The target is a glutamyl-tRNA amidotransferase from Burkholderiaceae: MTTIQARVKRKQMRRDMQPQAHIHDSYRPRGRNAGASRCPDCGAIYDGGRWTWRVSAEQMHQLQCPACKRIHEQAPAGEITFDGDYLLDRKDEVLALLHHQADGESKEHPLERIMDIQQNPEHIVVQTTGPHLVRRLGAAMLHAHQGTLEISYRDNEGLLRAHWARSSVK

The starting design is a 68-residue minibinder: GGYEELEKLDPKLLEFIVDLMDSYAEAADKIPGKMPVTLTIDFNDSTYIVDIEYDSNTGEFDVKVTEQ

This is the structural model for those sequences.
């Protein structure tokens, strides 16, 4: 019924202008005993409202990070499925792409990680600790391998689901 | 129109679309040119068709959001 069209510069988008985990809180600790915490499971440090991978020998309070909590509870925040006979002879290439993208995302955003990958010859399911990684994996797959991408969000589930598909038309 | 047209969307849907567009541009910036994509978003009880064309040369999106 309703159609919206827009031309938008990437720098004007809300996400590009947010203090993404990368702006300045990750390298400006608030001082000695300022309430920094370390996740006992993965070592990520919570300081200044952000989780980062900064390295410190400082003794800190322990606080399990949300990503490790989701892993322990088996409660993913995202799930993306890759489907189709296109995958039969490209599985290793696709898996390498997924790991590469996830490593890049986790480096910048410690709470965005792959928790599980299950696979069959024509089917890959990835569960993640954060929803942004689902979107990143879907976008990367579309860019590299085309196909179709369907994304669904339900407030009552707390889980972002995506489904990528491509059939081989040899 | 510009970004203000997208602000007509539900704020949660807008945030979702902006995050998706940024993720797509991050992937597409490694290859020069225009990279169009069409995807379906089921947002709560509504379905949206989103057409995105990102031009890595200009850093601009052409986006069209159609509620089914």
């Amino acid at each position: 019924m309703t159609t919206i069209q827009a031309r938008v510069k990437r720098k004007q988008m809300r996400r590009d202008m947010q203090p993404q985990a990368h702006i300045h809180d990750s390298y400006r600790p608030r001082g000695r005993n300022a309430g920094a915490s370390r996740c006992p499971d993965c070592g990520a440090i919570y300081d200044g409202g952000r989780w980062t991978w900064r390295v410190s020998a400082e003794q800190m309070h322990q606080l399990q990070c949300p990503a490790c909590k989701r892993i322990h509870e088996q409660a993913p925040a995202g799930e993306i499925t890759f489907d189709g006979d296109y995958l039969l002879d490209r599985k290793d290439e696709v898996l390498a792409l997924l790991h590469h993208q996830a490593d890049g995302e986790s480096k910048e955003h410690p709470l965005e990680r792959i928790m599980d990958i299950q696979q069959n010859p024509e089917h890959i399911v990835v569960q993640t600790t954060g929803p942004h990684l689902v979107r990143r994996l879907g976008a990367a797959m579309l860019h590299a391998h085309q196909g179709t991408l369907e994304i669904s969000y339900r407030d009552n589930e707390g889980l972002l689901r995506a489904h990528w598909a491509r059939s081989s038309v040899k | 129109g510009g970004y203000e047209e997208l602000e007509k969307l539900d704020p949660k849907l807008l945030e979702f679309i902006v995050d998706l567009m940024d993720s797509y541009a991050e992937a597409a910036d490694k290859i020069p040119g225009k990279m169009p994509v069409t995807l379906t978003i089921d947002f709560n009880d509504s379905t949206y068709i989103v057409d995105i064309e990102y031009d890595s040369n200009t850093g601009e999106f052409d986006v069209k959001v159609t509620e089914q």

The site offers two strand edges and a helical surface. Binder strand 3 pairs with target residues Thr2 to Arg10, and binder strand 1 with target Leu149 to Tyr153. Binder helix 2 lies against the target helix carrying His132, Arg135, Arg136 and His143, and also reaches target Arg10 and Met13. All structures and shifts in binding described here are computed, not measured.

## Design 1: p.Phe16Pro + p.Leu20Arg

Both changes fall in binder helix 2, where Phe16 and Leu20 rest against target Arg135 and Ile151, and Phe16 also meets target Leu160. Predicted binding is greatly reduced, and the starting design stays. No reliable bound arrangement emerges. Proline probably disturbs the helix, and arginine brings positive charge near target Arg135, but their effects cannot be separated.

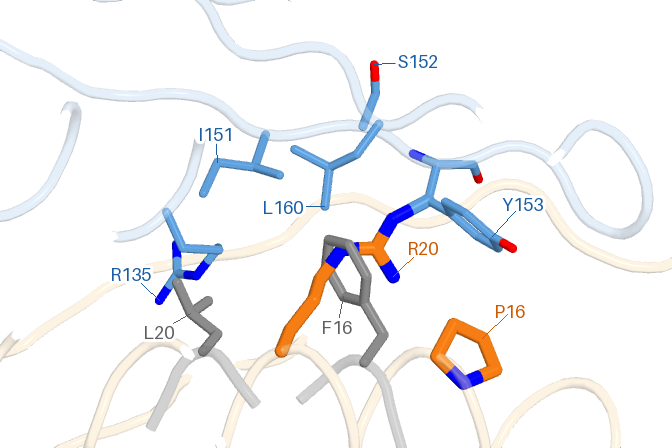
The changes p.Phe16Pro + p.Leu20Arg near target Arg135, Ile151 and Leu160, with old side chains gray, new ones orange and target residues blue. These views use one predicted model apiece and draw its polar contacts as dashes; the text follows the consensus of the predictions, so the two can differ.

## Design 2: p.Tyr24Arg + p.Glu60Pro

Binder Tyr24, in helix 2, touches target Ala139. Binder Glu60, in strand 3, lies along target Arg7 and forms a salt bridge with Lys9. This design ranks far below the start and is dropped. The complex cannot be modelled with confidence. Arginine may suit the already basic surface poorly, while proline lacks the backbone NH that a regular sheet uses.

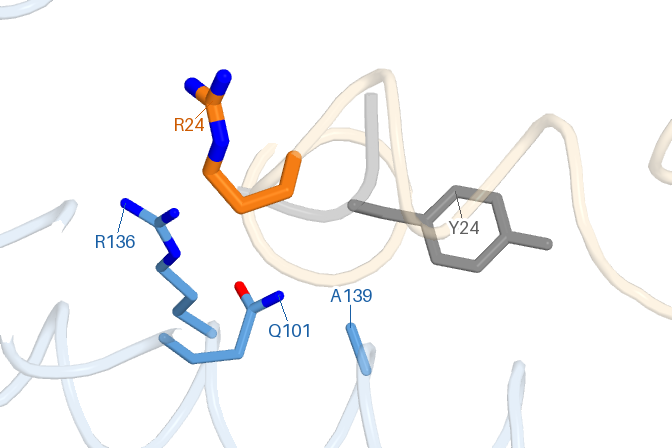
The change p.Tyr24Arg beside target Gln101, Arg136 and Ala139.

## Design 3: p.Phe16Leu + p.Met21Trp

In helix 2, binder Phe16 contacts target Arg135, Ile151 and Leu160, and binder Met21 contacts target Met13. The result is a poorer predicted binder than the start, so neither change is kept. Leu16 meets target Tyr153 instead, Trp21 stays on Met13, and binder Asp22 loses its salt bridge to target Arg10. Either altered packing at 16 or added bulk at 21 could be responsible.

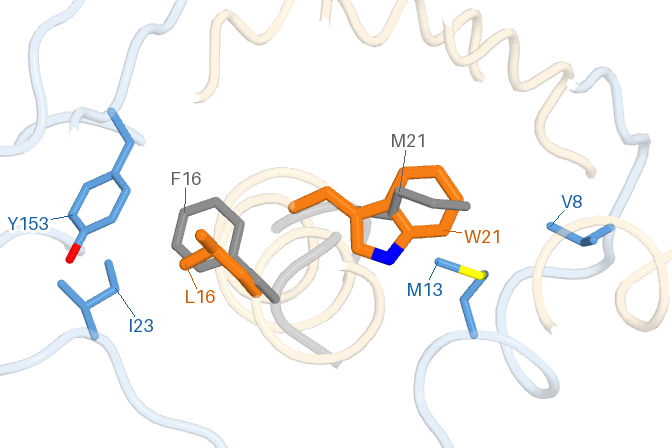
The changes p.Phe16Leu + p.Met21Trp near target Met13 and Tyr153, with the old binder overlaid on the new pose.

## Design 4: p.Glu60Tyr

Tyrosine replaces the strand 3 glutamate that touches target Arg7 and pairs with the charge of Lys9. Predicted binding is essentially unchanged, and the start remains the best design so far. The ring lies across target Arg7, Val8 and Lys9, so added packing may offset the lost salt bridge.

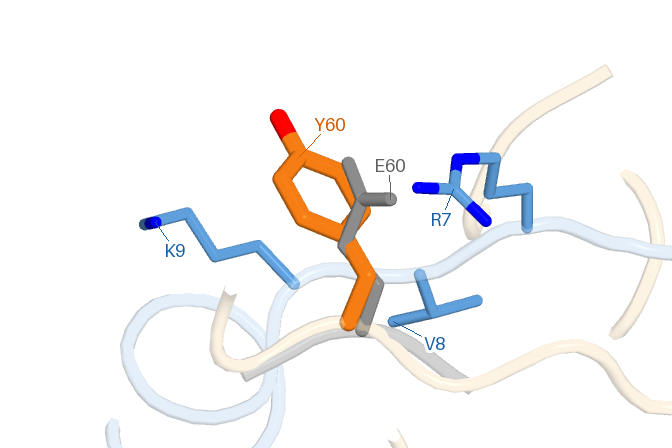
The change p.Glu60Tyr against target Arg7, Val8 and Lys9.

## Design 5: p.Glu26Asp + p.Asp42His

Binder Glu26, in helix 2, forms a salt bridge with target Arg136. Binder Asp42, in strand 1, makes backbone hydrogen bonds to target Ile151 and Tyr153, with its side chain near Glu150. The predicted gain is large, and both changes are carried forward.

His42 keeps the backbone pairing, hydrogen-bonds to target Glu150 and touches Ser152. Asp26 switches to target Arg10, and binder Asp19 gains a hydrogen bond to target His132. Replacing repulsion between acids with a hydrogen bond is a plausible explanation, although neither change is tested alone.

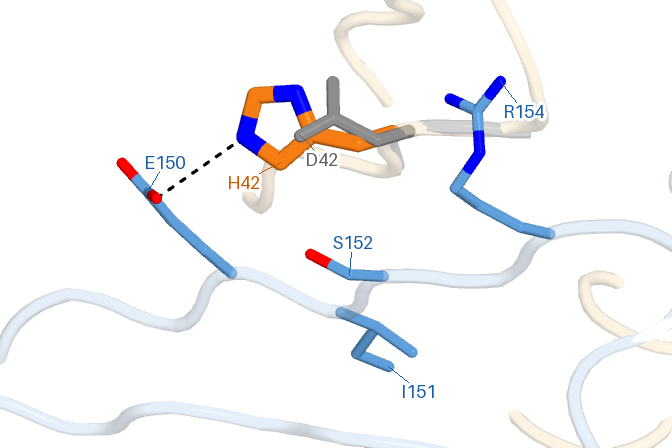
The change p.Asp42His beside target Glu150, Ile151 and Ser152.

## Design 6: p.Val18Met

Binder Val18, in helix 2, sits against target Met13 and Met17. With methionine here, the design ranks about level with design 5, which is retained. The longer side chain reaches the same partners and apparently adds little.

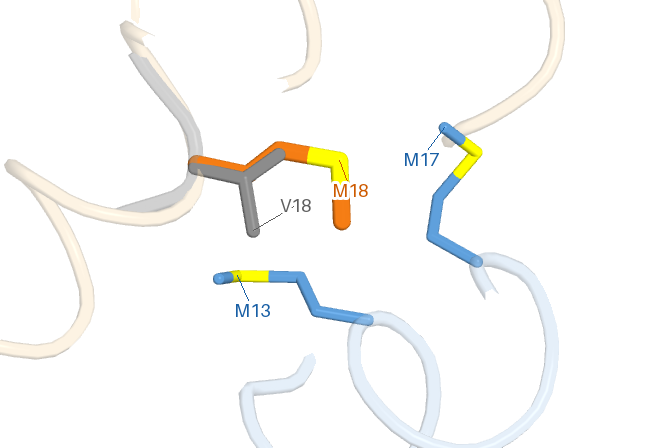
The change p.Val18Met next to target Met13 and Met17.

## Design 7: p.Phe16Ile + p.Asp26Leu

In helix 2 of design 5, Phe16 touches target Arg135 and Leu160, and Asp26 pairs with target Arg10. The modelled interaction gets stronger, making this the best design so far. Ile16 now rests on target Tyr153 and Leu26 on target Arg136. Better nonpolar fit may outweigh the lost salt bridges, including that of binder Lys12 with target Asp155, but the gain belongs to the pair.

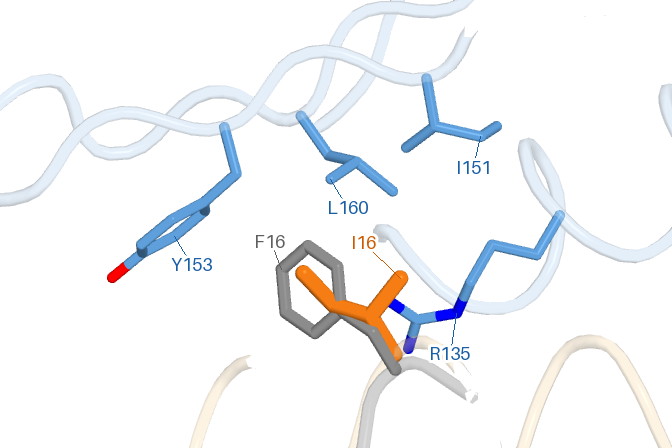
The change p.Phe16Ile among target Arg135, Ile151, Tyr153 and Leu160.

## Design 8: p.Ile16Asp + p.Asn44Tyr

Binder Ile16 contacts target Tyr153, while Asn44, in the loop after strand 1, hydrogen-bonds to target Tyr153, Arg154 and Asp155. A large predicted loss follows, and design 7 stands. Tyr44 only grazes the target, its hydrogen bonds gone, and binder Asp45 loses a salt bridge to target Arg154. Asp16 gains a salt bridge to target Arg135 and a hydrogen bond to Tyr153, which probably cannot repay the disrupted loop and the cost of partly burying a charge.

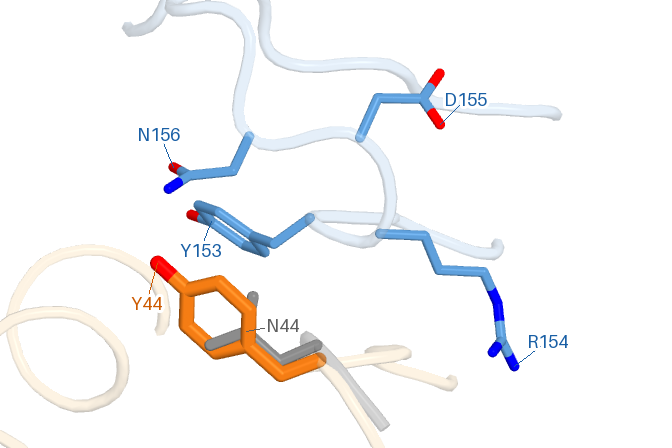
The change p.Asn44Tyr near target Tyr153, Arg154 and Asp155.

## Design 9: p.Thr40Asp + p.Phe43Asn

In binder strand 1, Thr40 pairs with the backbone of target Leu149 and Ile151 and touches Glu150, while Phe43 lies against target Tyr153. The variant ranks far lower than design 7 and is discarded. The backbone pairing survives, but Asp40 puts negative charge beside Glu150, Asn43 hardly reaches Tyr153, and binder His42 loses its bond to Glu150. Repulsion and lost aromatic packing may both contribute.

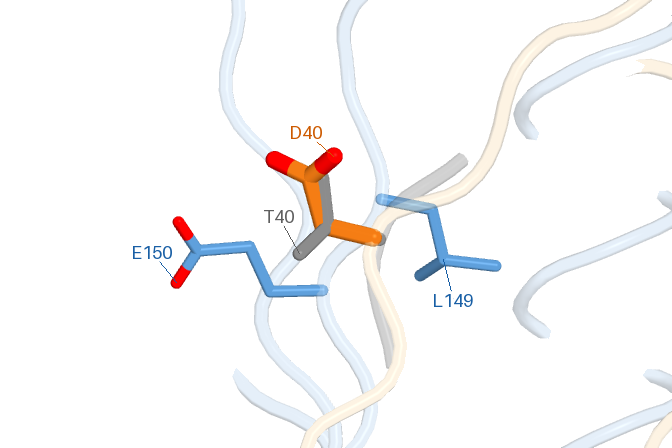
The change p.Thr40Asp alongside target Leu149 and Glu150.

## Design 10: p.Leu26Asp + p.Val37Ala

Binder Leu26 touches target Arg136, and Val37, in binder strand 1, touches target Leu142. Predicted binding is about the same, so design 7 is kept. Asp26 regains its salt bridge with target Arg10, and Ala37 still reaches Leu142. This hints that Ile16 matters more than Leu26 in design 7, though the accompanying change at 37 leaves room for doubt.

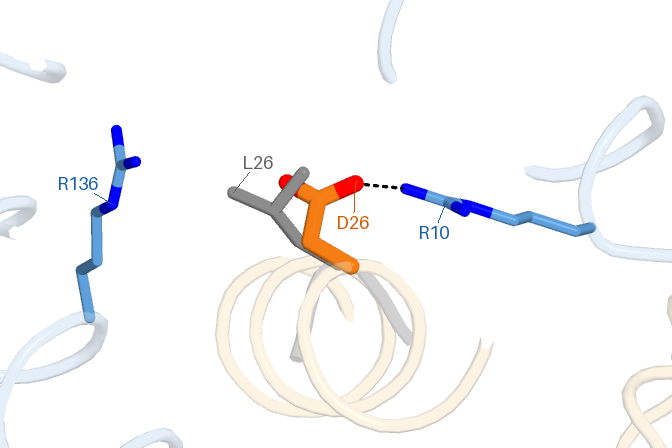
The change p.Leu26Asp with target Arg10 and Arg136.

## Design 11: p.Leu39Ile

Binder Leu39, in strand 1, contacts target Leu149. Its isomer brings no clear predicted gain or loss against design 7 and is not adopted. Ile39 touches target Leu142 as well as Leu149, and this nonpolar patch seems to accept either shape.

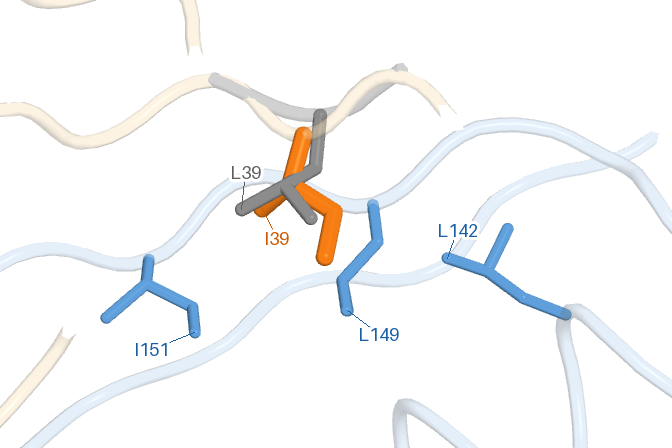
The change p.Leu39Ile among target Leu142, Leu149 and Ile151.

## Design 12: p.Asp22Glu

From helix 2, binder Asp22 forms salt bridges with target Arg10 and Arg14 and touches Met13. The modelled interaction holds about steady, leaving design 7 in place. Glu22 keeps only the link to Arg10, suggesting that the exact reach of this acid matters little.

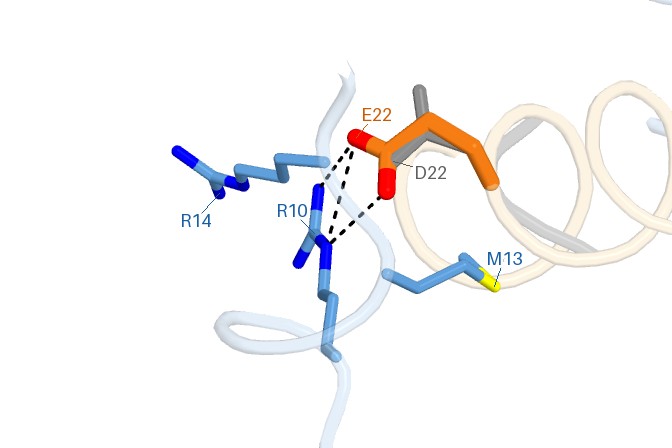
The change p.Asp22Glu near target Arg10, Met13 and Arg14.

## Design 13: p.Ile16Trp + p.His42Phe

Binder Ile16 rests on target Tyr153, and the side chain of binder His42 hydrogen-bonds to target Glu150 and touches Ser152. This is a much poorer predicted binder than design 7, and both changes are dropped. Trp16 contacts target Tyr153 and Leu160. Phe42 preserves the strand pairing and lies against Glu150 and Ser152, but its ring cannot replace the hydrogen bond. That loss, crowding by tryptophan, or both could explain the result.

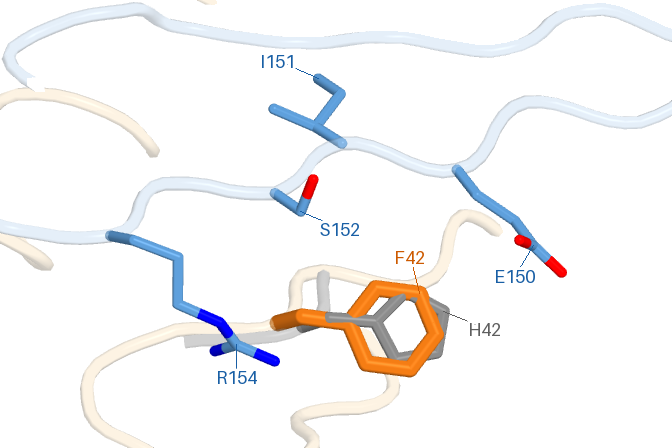
The change p.His42Phe beside target Glu150, Ile151 and Ser152.

## Design 14: p.Asp22Gly

This change removes the helix 2 side chain that engages target Arg10, Met13 and Arg14. Predicted binding is effectively unchanged, and design 7 remains the best design so far. Gly22 makes only glancing contact, while binder Tyr54 gains a hydrogen bond to target Arg10. The salt bridges may be worth little in competition with water, or new contacts may compensate.

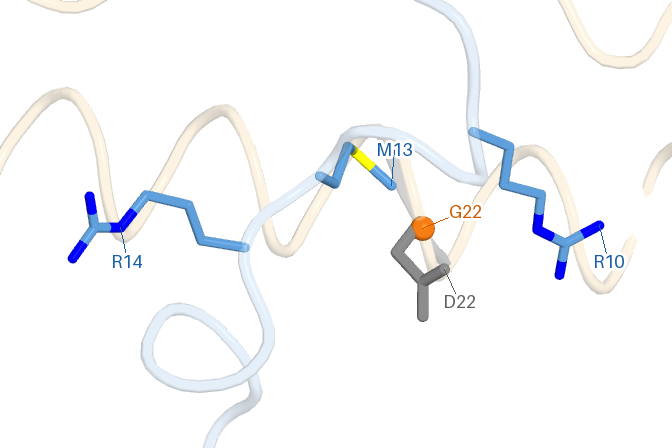
The change p.Asp22Gly with target Arg10, Met13 and Arg14.

## Design 15: p.Glu5Asp + p.Leu39Ile

Binder Glu5, in helix 1, just brushes target Ile4, Gln5 and Ala6, and binder Leu39 meets target Leu149. The pair ranks alongside design 7 and is not carried forward. Asp5 stays at the margin, where it probably has little influence, and Ile39 again adds contact with target Leu142 without evident benefit.

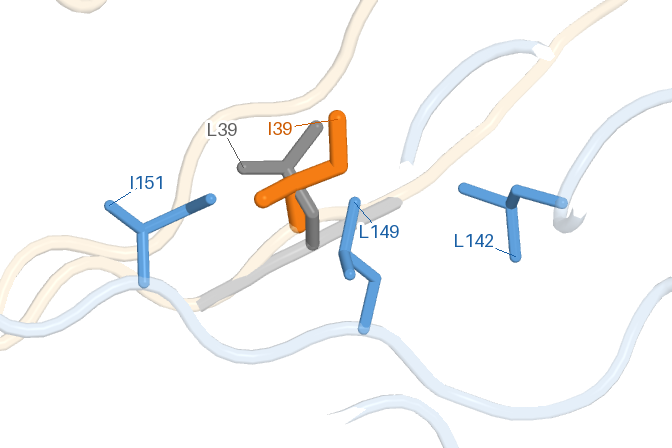
The change p.Leu39Ile against target Leu142, Leu149 and Ile151.

## Design 16: p.Ser23Glu

Binder Ser23 is a small helix 2 residue lying against target Arg136. Predicted binding is reduced relative to design 7, so serine stays. Glu23 still touches Arg136 and hydrogen-bonds to target His132, but it also approaches target Glu105. Repulsion from that acid probably outweighs the new bond: a mostly basic surface can still have an acidic spot.

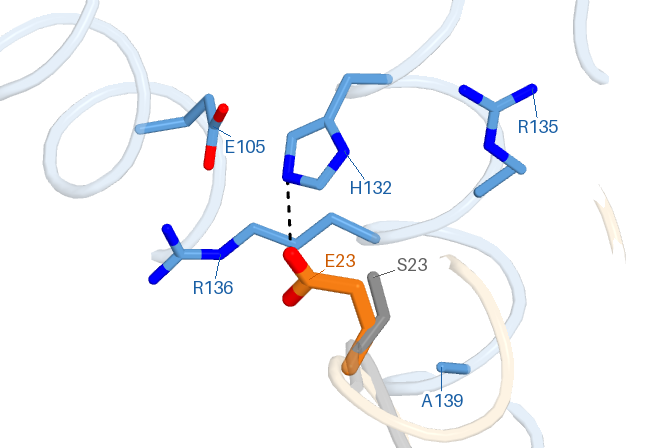
The change p.Ser23Glu among target Glu105, His132 and Arg136.

## Design 17: p.Glu5Ser + p.Leu20Pro

Binder Glu5 skims target Ile4 to Ala6, whereas binder Leu20 sits against target Arg135 and Ile151. The modelled interaction gets much weaker, and design 7 is retained. Ser5 remains peripheral. Pro20 keeps Arg135 but loses Ile151, and binder Val37 parts from target Leu142. Proline in the middle of helix 2 is the likelier cause, although it is not tested alone.

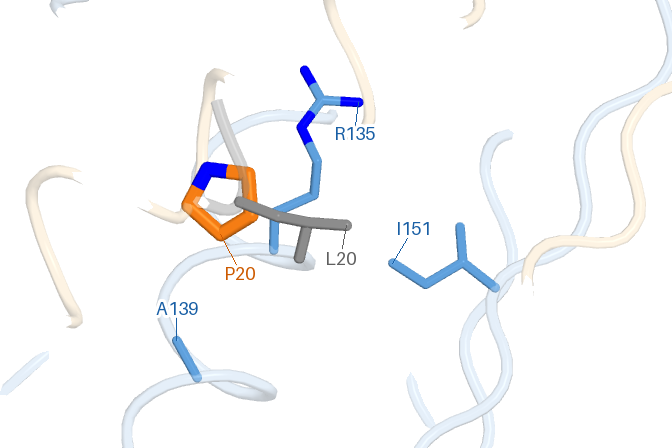
The change p.Leu20Pro near target Arg135, Ala139 and Ile151.

## Design 18: p.Met35His

In design 7, Met35 of binder strand 1 has no consistent contact with the target. Predicted binding is improved, and the change is kept. His35 hydrogen-bonds to target His143, while elsewhere binder Asp22 gains a backbone hydrogen bond to target Arg10 and binder Leu39 leaves target Leu149. The gain plausibly comes from replacing a flexible, unengaged side chain with one that has a polar partner.

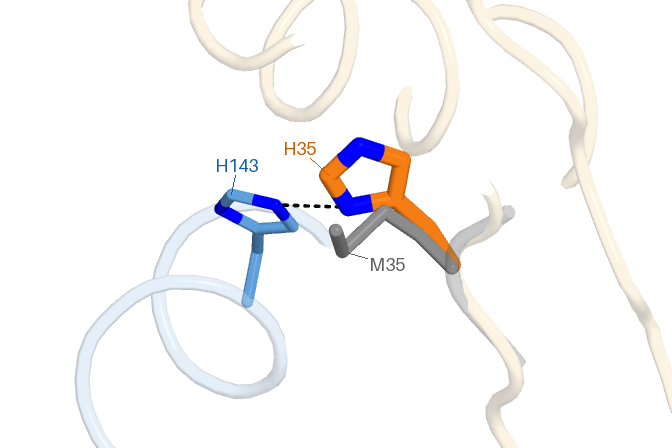
The change p.Met35His beside target His143.

## What the predictions favor

The best design overall is design 18: GGYEELEKLDPKLLEIIVDLMDSYALAADKIPGKHPVTLTIHFNDSTYIVDIEYDSNTGEFDVKVTEQ

It carries p.Phe16Ile + p.Glu26Leu + p.Met35His + p.Asp42His, ranks far above the start, and has a confidently modelled interface.

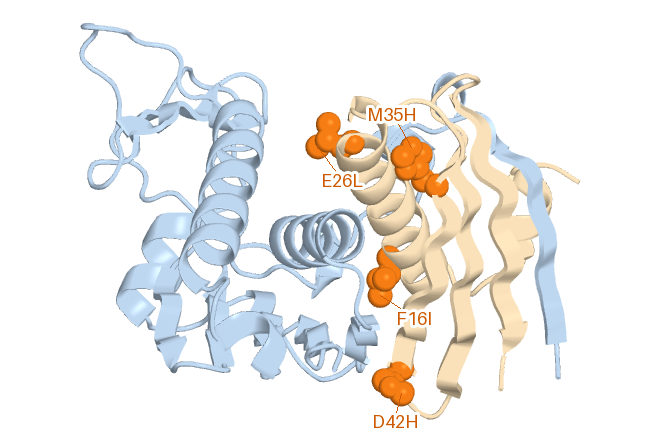
The final complex, with the target pale blue, the binder pale orange and side chains that differ from the start as orange spheres.

The predictions favor a binder that pairs with both target strand edges. Binder Gly59, Phe61, Val63, Val65 and Glu67 bond to the backbone of the target's N-terminal segment, and binder Thr40, His42 and Asn44 to that of Leu149 to Tyr153. Along the second edge, the favored side chains are a neutral one at binder position 40, a hydrogen-bonding histidine at 42 facing target Glu150, an aromatic at 43 against target Tyr153, and asparagine at 44 for target Asp155. These preferences come from paired changes, whereas histidine at 35, facing target His143, is supported by a single change.

On binder helix 2, the favored arrangement has isoleucine at 16 and leucine at 20 covering target Arg135, Ile151 and Tyr153, with a small neutral residue at 23. Binder positions 5, 18, 22, 26, 37, 39 and 60 tolerate at least some substitution with little predicted effect. The predictions argue against acids near target Glu150 or Glu105. Less certainly, they also disfavor proline within helix 2 or strand 3, arginine facing the basic target helix, and charge or great bulk at binder position 16.